Biochemist: The target is the integrase catalytic domain of the IS640 transposase from Shigella sonnei: FETQPGYQLQHDWGEVEVEVAGQRCKVNFAVNTLGFSRSFHVFAAPKHDAEHTYESLVRAFRYFGGCVKTVLVDNQKAAVLKNNNGKVVFNSGFLLLADHYNFLPRACRPRRARTKGKVERMVKYLKENFFVRYRRFDSFTHVNQQLEQWIADVADKRELRQFKETPEQRSRWSR

The starting nanobody, numbered sequentially along its chain, is: EVQLVESGGGLVQAGGSLRLSCVASGIIYEDDALAWYRQPPGNERDWVATIVEDYTRYADSVKGRFTVSRDNAKNTLYLQMNSLEPEDTATYYCWDEDRKIWGQGTLVTVSS

The predicted pose of the binder on its target:
Amino acid sequence: FETQPGYQLQHDWGEVEVEVAGQRCKVNFAVNTLGFSRSFHVFAAPKHDAEHTYESLVRAFRYFGGCVKTVLVDNQKAAVLKNNNGKVVFNSGFLLLADHYNFLPRACRPRRARTKGKVERMVKYLKENFFVRYRRFDSFTHVNQQLEQWIADVADKRELRQFKETPEQRSRWSR
Amino acid sequence: EVQLVESGGGLVQAGGSLRLSCVASGIIYEDDALAWYRQPPGNERDWVATIVEDYTRYADSVKGRFTVSRDNAKNTLYLQMNSLEPEDTATYYCWDEDRKIWGQGTLVTVSS
């Protein structure tokens, strides 16, 4: 089959300790990946609360230029209030976001890794390829500017050479 | 190994209705992402609808006319298609996102 089946976004937070404004601090970075593409987007923030989690998703949708069919998240409070043996209660703010962008929320289940293997690999990739090289920043705005440039110029283009099509080209069609 | 089998396709006049079924040979969990796709003759396969738990989403072209549902006790996914139009003519496929498997498809032909 040549048609891509659905577009799933996988979301996770990573953290790293770097220097921001002269201080060593913990930088949280939200990684959002597309399931059938090597495209991903990263948003750095001082916290991984609901506000920053939703902001990271909105920024990712804008970057990809299209909607996804499902969003897979971990059992974090920004998205999941309860996960009682297969009965998931999503945060009302997350449900409003899901309704607005017309995607279905999904949560990782304890019984089985409804795996975020692709997004987990991308978190590791960022730590090993970006945060190893870039360790001092003037602000969180500076972190995000450097991340956005690096993703656009280095990561996306390099990962797709074998497939003839950049993630940006693929994402535009998912609209 | 799980297999998906669609049924319920056939010939129907424009304005008519059909109900498609997709039966899985194994257990479908409530939080599995299950979907319907369709492939019009000579065209690529297009997304129709997705269901996860009690949540559903639809392609704009079918909203208000099609309803996706599931019966977990029977390991079955349904697609109720109402107000059918000739442009709905396609082979309809069931898709399991988590297992990455397709059914064999069932042909729906809508005559004018």
């Amino acid at each position: 089959f040549e048609t891509q089946p659905g577009y799933q976004l996988q979301h996770d937070w990573g953290e790293v300790e770097v220097e921001v404004a002269g201080q060593r601090c913990k930088v949280n970075f939200a990684v959002n990946t597309l399931g059938f593409s090597r495209s991903f987007h990263v948003f750095a923030a001082p916290k991984h609360d609901a506000e920053h989690t939703y902001e990271s998703l909105v920024r990712a949708f804008r970057y990809f230029g299209g909607c996804v069919k499902t969003v897979l998240v971990d059992n974090q409070k920004a998205a999941v209030l309860k996960n009682n043996n297969g009965k998931v209660v999503f945060n009302s703010g997350f449900l409003l976001l899901a309704d607005h962008y017309n995607f279905l929320p999904r949560a990782c289940r304890p019984r089985r890794a409804r795996t975020k293997g692709k997004v987990e690999r991308m978190v590791k990739y960022l730590k090993e390829n970006f945060f190893v090289r870039y360790r001092r920043f003037d602000s969180f705005t500076h972190v995000n500017q450097q991340l956005e440039q690096w993703i656009a110029d280095v990561a996306d283009k390099r990962e797709l050479r074998q497939f003839k099509e950049t993630p940006e080209q693929r994402s535009r069609w998912s609209r | 190994e799980v297999q998906l089998v669609e049924s319920g396709g056939g010939l129907v006049q424009a304005g008519g209705s059909l109900r498609l079924s997709c039966v899985a040979s194994g257990i479908i969990y409530e939080d599995d992402a299950l979907a319907w796709y369709r492939q019009p003759p000579g065209n690529e396969r297009d997304w129709v609808a997705t269901i996860v738990e009690d949540y559903t989403r639809y392609a704009d072209s079918v909203k208000g006319r099609f309803t996706v549902s599931r019966d977990n006790a029977k390991n079955t996914l349904y697609l109720q298609m109402n107000s059918l139009e000739p442009e709905d003519t396609a082979t309809y496929y069931c898709w399991d996102e988590d297992r990455k498997i397709w059914g064999q498809g069932t042909l729906v032909t809508v005559s004018s």

Structural biologist: Every structure here, and every gain, loss or tie, is computed rather than measured.

Biochemist: What does Tyr29His do in the nanobody's CDR1?

Structural biologist: It is predicted to be harmless, but no improvement. The starting design has no reliable pose, and histidine finds no lasting partner on the target. We keep tyrosine.

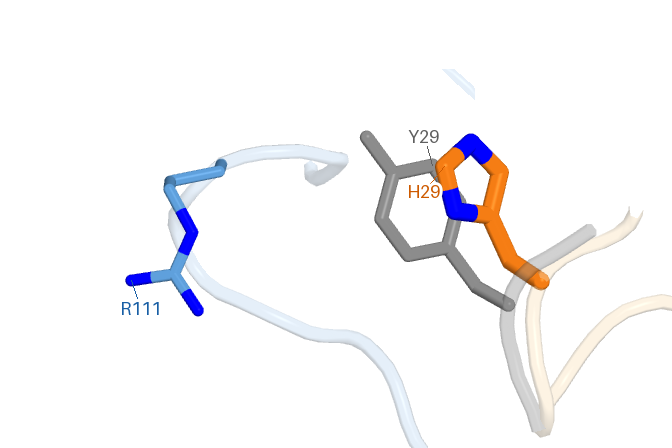
Tyr29His near target Arg111, with the old side chain gray, the new one orange and target residues blue. The close-ups each come from a single predicted structure, whose polar contacts are dashed; the text follows the consensus of the predictions, so the two can differ.

Biochemist: And Arg57Met, in CDR2?

Structural biologist: Predicted affinity decreases. Neither version docks convincingly, so contacts cannot explain why. The starting design stays.

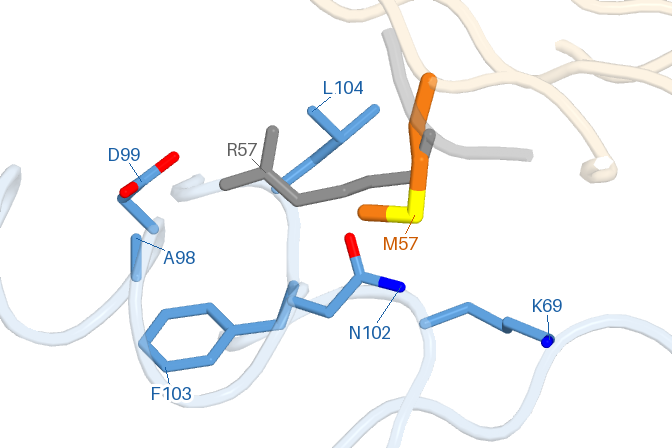
Arg57Met with target Asn102, Phe103 and Leu104.

Biochemist: What about Tyr29Glu + Tyr58Phe, in CDR1 and CDR2?

Structural biologist: This variant is expected to be a stronger binder and becomes the best design so far. A defined pose emerges, with Glu29 forming a salt bridge to target Arg109 and Phe58 grazing target Asn102. Charge pairing plausibly helps, though neither swap is tested alone.

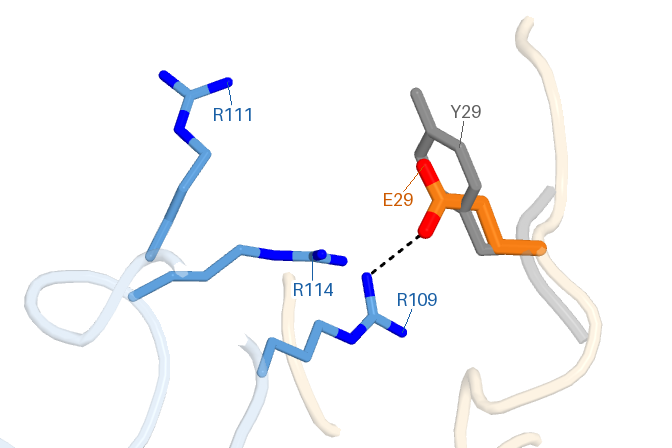
Tyr29Glu with target Arg109, Arg111 and Arg114.

Biochemist: How does Asp31Gln + Asp98Thr compare with that?

Structural biologist: Predicted affinity decreases sharply, so both aspartates stay. In CDR1, Asp31 pairs with target Arg109 and makes a backbone hydrogen bond to target Arg106, which also pairs with Asp98 of CDR3. The neutral replacements cannot form salt bridges, which may be why the pose becomes uncertain.

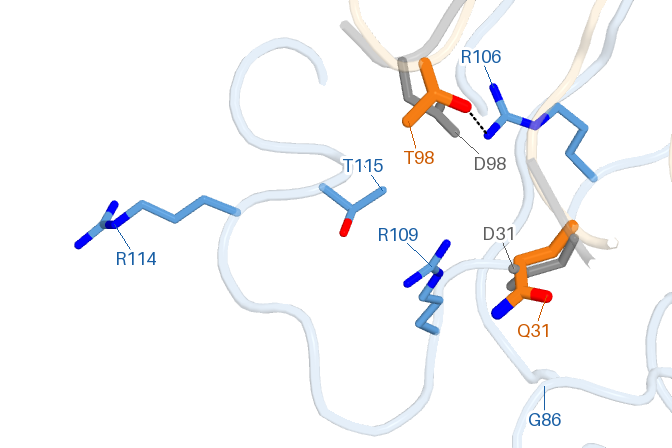
Asp31Gln + Asp98Thr with target Arg106 and Arg109.

Biochemist: Ala33Thr + Tyr55Phe?

Structural biologist: The pair is predicted to be very harmful and is dropped. Ala33 in CDR1 rests against target Arg106, while Tyr55 in CDR2 only brushes target Leu104. The variant has no dependable pose. Threonine might crowd the arginine, but the missing tyrosine hydroxyl could also matter.

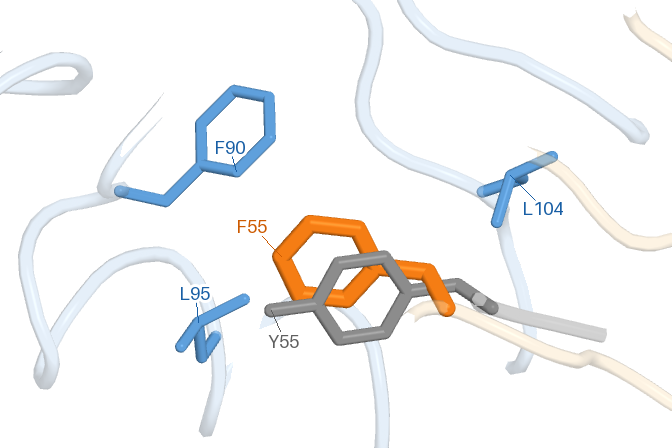
Tyr55Phe with target Phe90, Leu95 and Leu104.

Biochemist: What happens with Glu29Trp?

Structural biologist: It is expected to be a weaker binder, so glutamate stays. The salt bridge to target Arg109 goes, and the docking becomes unreliable. Lost charge or the bulky indole could be responsible; the contacts don't settle it.

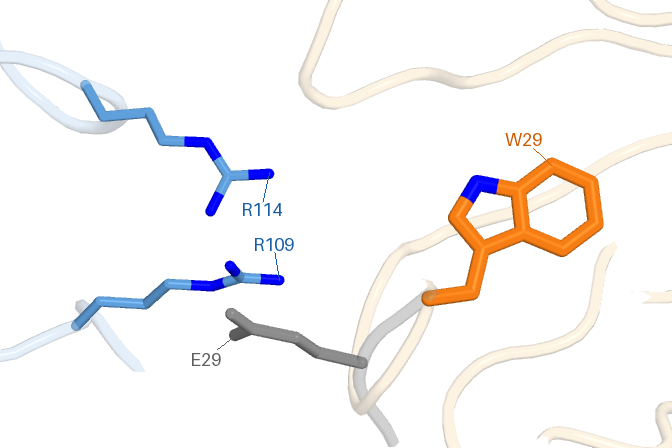
Glu29Trp laid onto the earlier pose, with target Arg109 and Arg114.

Biochemist: And Asp32Asn + Arg57Tyr?

Structural biologist: Predicted affinity decreases steeply, and neither is kept. Asp32 in CDR1 only skims target Arg106. Arg57 does more, hydrogen bonding to the backbone of target Ala98 and Phe103 and lying against target residues 102 to 104. No clear pose remains. A rigid ring may fit poorly there, though losing an acid could contribute.

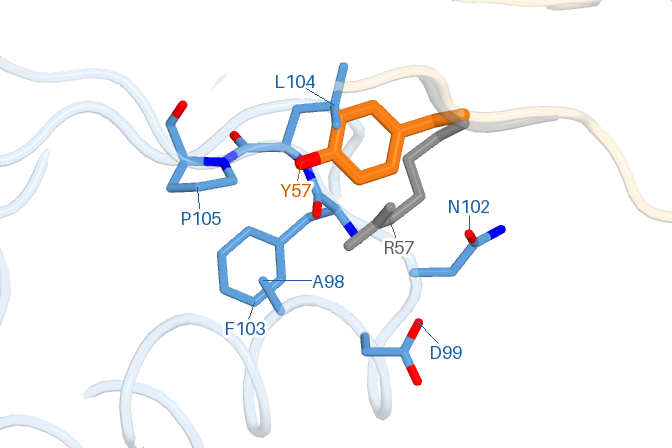
Arg57Tyr laid onto the earlier pose, with target Ala98, Asn102, Phe103 and Leu104.

Biochemist: What does Glu29Asp do?

Structural biologist: Predicted affinity is about unchanged. The shorter acid pairs with target Arg112 instead of Arg109, suggesting this arginine-rich loop offers interchangeable partners. Glu29 remains.

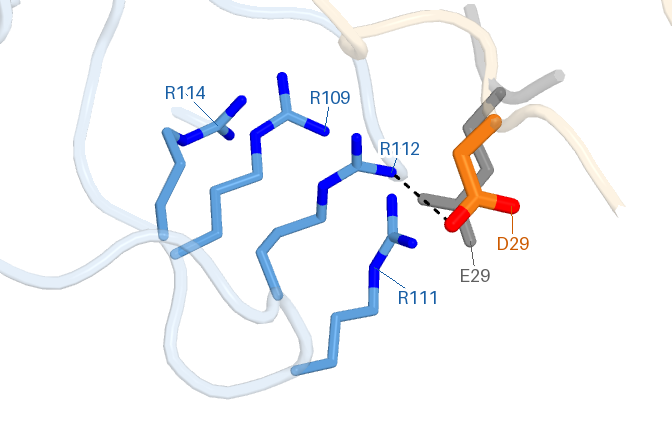
Glu29Asp with target Arg109 and Arg112.

Biochemist: How about Glu97Val, in CDR3?

Structural biologist: The swap is predicted to be harmless, without a gain. Valine sits against target Gln8 as glutamate does, although nanobody Trp102 loses contact with target Pro5. Charge seems dispensable here in this design, but we keep glutamate.

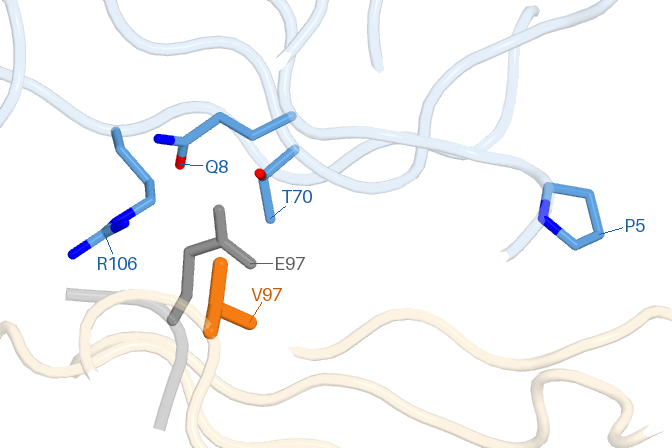
Glu97Val with target Pro5, Gln8, Thr70 and Arg106.

Biochemist: Arg57Leu + Arg99Tyr?

Structural biologist: Predicted affinity increases, making this the best design so far. Leu57 gives up arginine's backbone hydrogen bonds and nestles against target Lys69, Asn102 and Leu104. Position 99 in CDR3 has no persistent contact either way. Nonpolar packing may help, as may shedding positive charge near a basic surface, but this variant cannot divide the credit.

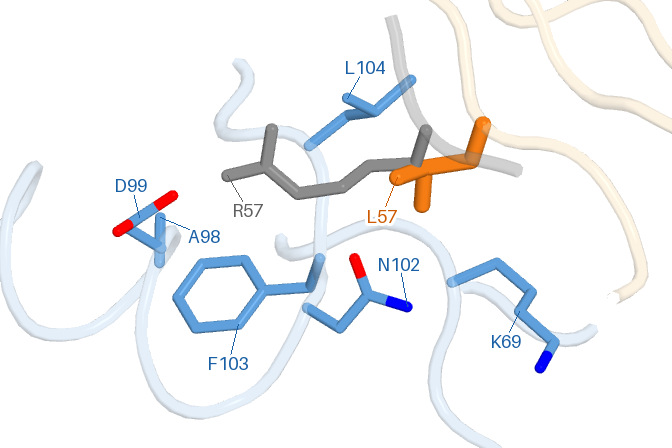
Arg57Leu with target Lys69, Asn102, Phe103 and Leu104.

Biochemist: What comes of Asp31Trp + Val52Glu?

Structural biologist: It is expected to be a much weaker binder, with no trustworthy pose, and is discarded. Asp31 now pairs with target Arg109 and Arg112, while Val52 in CDR2 leans on target Leu104 and Arg106. Removing those salt bridges or putting a charge beside leucine could each be costly.

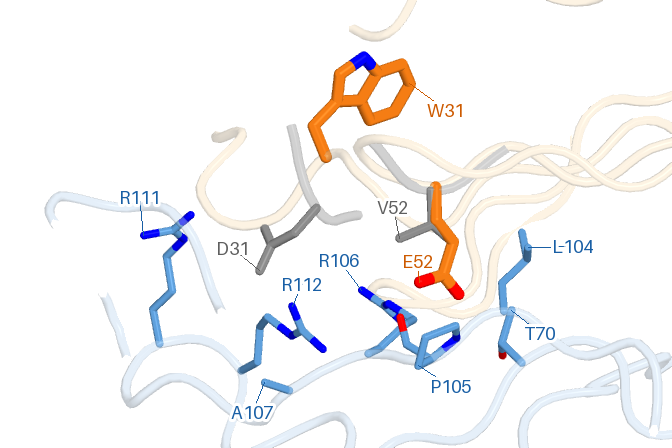
Asp31Trp + Val52Glu laid onto the earlier pose, with target Leu104, Arg106 and Arg112.

Biochemist: And Leu57Gln?

Structural biologist: That is predicted to be very harmful, so leucine stays. Its packing against target Lys69, Asn102 and Leu104 gives way to an uncertain pose. Glutamine probably offers neither leucine's branched, nonpolar surface nor arginine's reach to the target backbone.

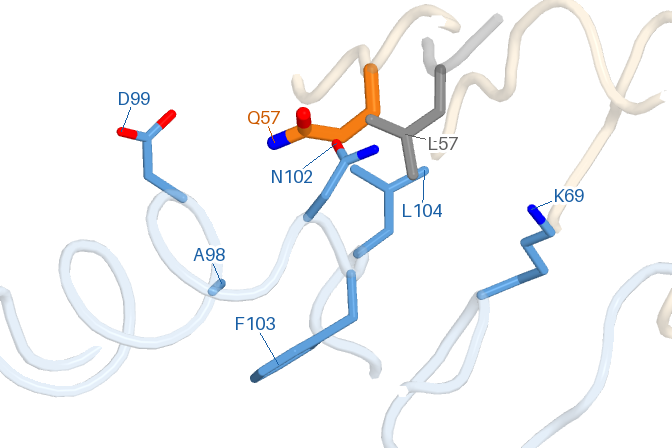
Leu57Gln with target Lys69, Asn102 and Leu104.

Biochemist: What about Glu97Ser?

Structural biologist: Predicted affinity decreases greatly, and glutamate is retained. Glu97 lies against target Gln8, whereas the serine variant has no convincing placement. Since valine is tolerated in an earlier design, serine may simply be too small to fill the space.

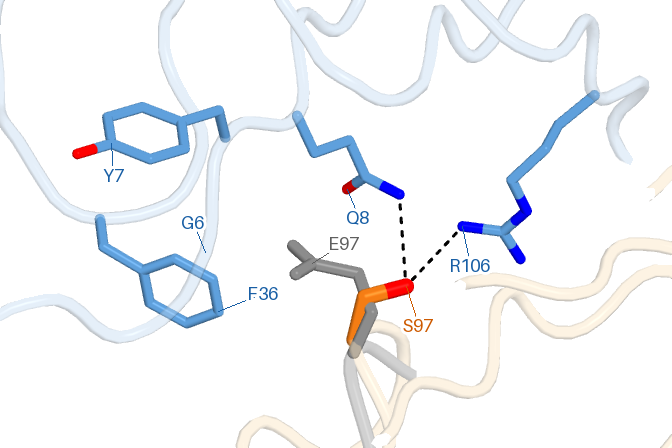
Glu97Ser with target Gln8 and Arg106.

Biochemist: How does Glu29Tyr fare?

Structural biologist: It is predicted to be harmless, with no advantage. In this design Glu29 merely grazes target Arg111, and tyrosine settles against target Arg112. An acid therefore seems optional here, though Glu29 is carried on.

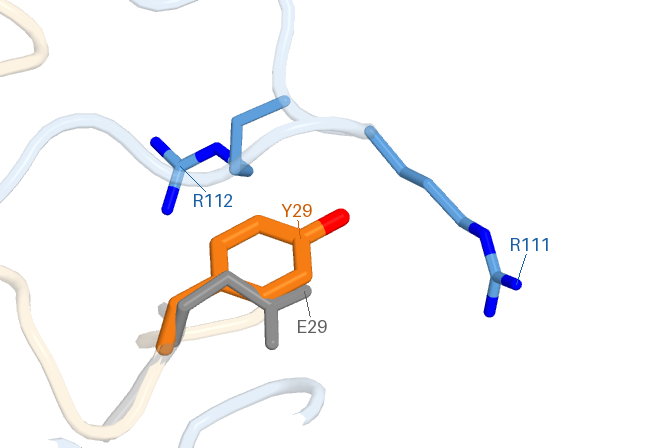
Glu29Tyr with target Arg111 and Arg112.

Biochemist: And Tyr55Arg?

Structural biologist: This variant is expected to be a much stronger binder and is now the best design so far. Tyrosine hardly reaches target Leu104, but arginine lies against target Pro105 and hydrogen bonds to its backbone. Its length and hydrogen bond donors probably suit the exposed carbonyl on that strand.

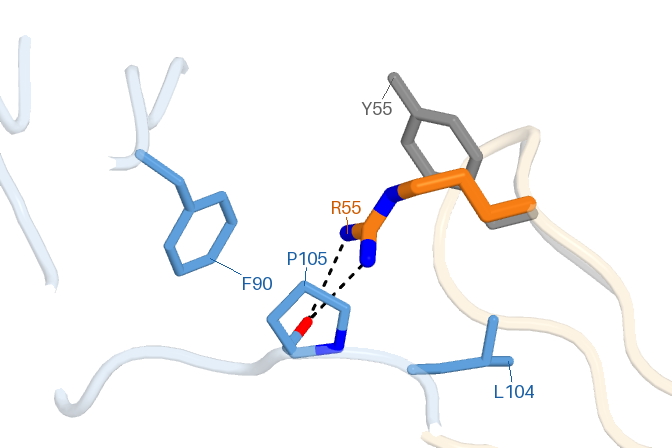
Tyr55Arg with target Phe90, Leu104 and Pro105.

Biochemist: What does Leu57Arg do in that design?

Structural biologist: Predicted affinity decreases, so Leu57 stays. Arginine regains the backbone hydrogen bonds to target Ala98 and Phe103 but loses leucine's contact with target Lys69. In the nanobody framework, Tyr37 and Trp47 come away from target Tyr7, while Tyr37 gains a hydrogen bond to the backbone of target Gly6. This single swap favors leucine, apparently because packing outweighs the extra hydrogen bonds.

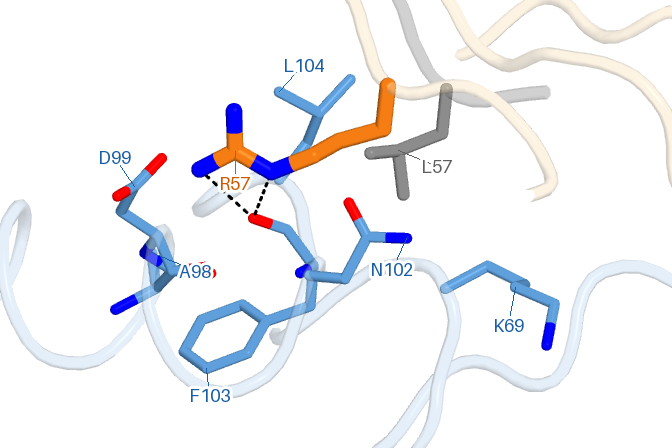
Leu57Arg with target Lys69, Ala98, Phe103 and Leu104.

Biochemist: And Lys100Glu, in CDR3?

Structural biologist: It is predicted to be helpful and is kept. Lysine rests against target Gln4, whereas glutamate forms a salt bridge with Lys118 on a target helix. That attraction seems to outweigh two losses: nanobody Asp32's salt bridge to target Arg112 and nanobody Trp95's contact with target Pro5.

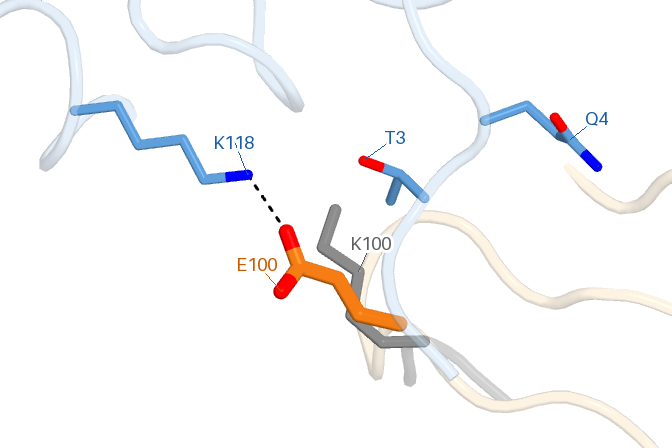
Lys100Glu with target Gln4 and Lys118.

Biochemist: Which design comes out best overall?

Structural biologist: That last variant, carrying Tyr29Glu + Tyr55Arg + Arg57Leu + Tyr58Phe + Arg99Tyr + Lys100Glu. It is expected to be a much stronger binder than the start and has a confidently modelled interface. Its sequence is: EVQLVESGGGLVQAGGSLRLSCVASGIIEEDDALAWYRQPPGNERDWVATIVEDRTLFADSVKGRFTVSRDNAKNTLYLQMNSLEPEDTATYYCWDEDYEIWGQGTLVTVSS

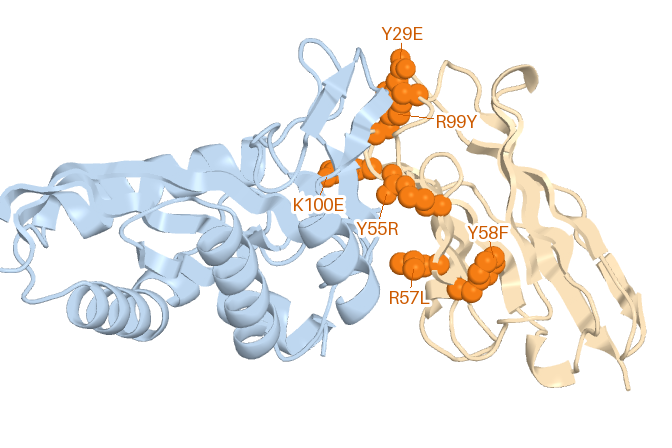
The final complex, target pale blue and nanobody pale orange, with side chains that differ from the start as orange spheres.

Biochemist: So what does this target want from a binder?

Structural biologist: The predictions favor acids facing its basic residues. Nanobody Asp32, Glu97 and Asp98 surround target Arg106, Asp31 pairs with target Arg109, and Glu100 reaches target Lys118. Nanobody Glu29 engages target Arg109 and Arg112, although aspartate or tyrosine can serve there.

Along the target stretch from Asn102 to Arg106, they favor close packing from the nanobody's Ala33, Thr50, Val52 and Leu57, plus Arg55 to hydrogen bond with the backbone of target Pro105. Nanobody position 97 appears to need enough bulk to meet target Gln8.

They argue against tryptophan at nanobody position 29, serine at 97, and glutamine, methionine or arginine in place of leucine at 57. Removing the acids at 31, 32 or 98, enlarging Ala33 or putting a charge at 52 also looks risky, though that evidence comes only from paired swaps.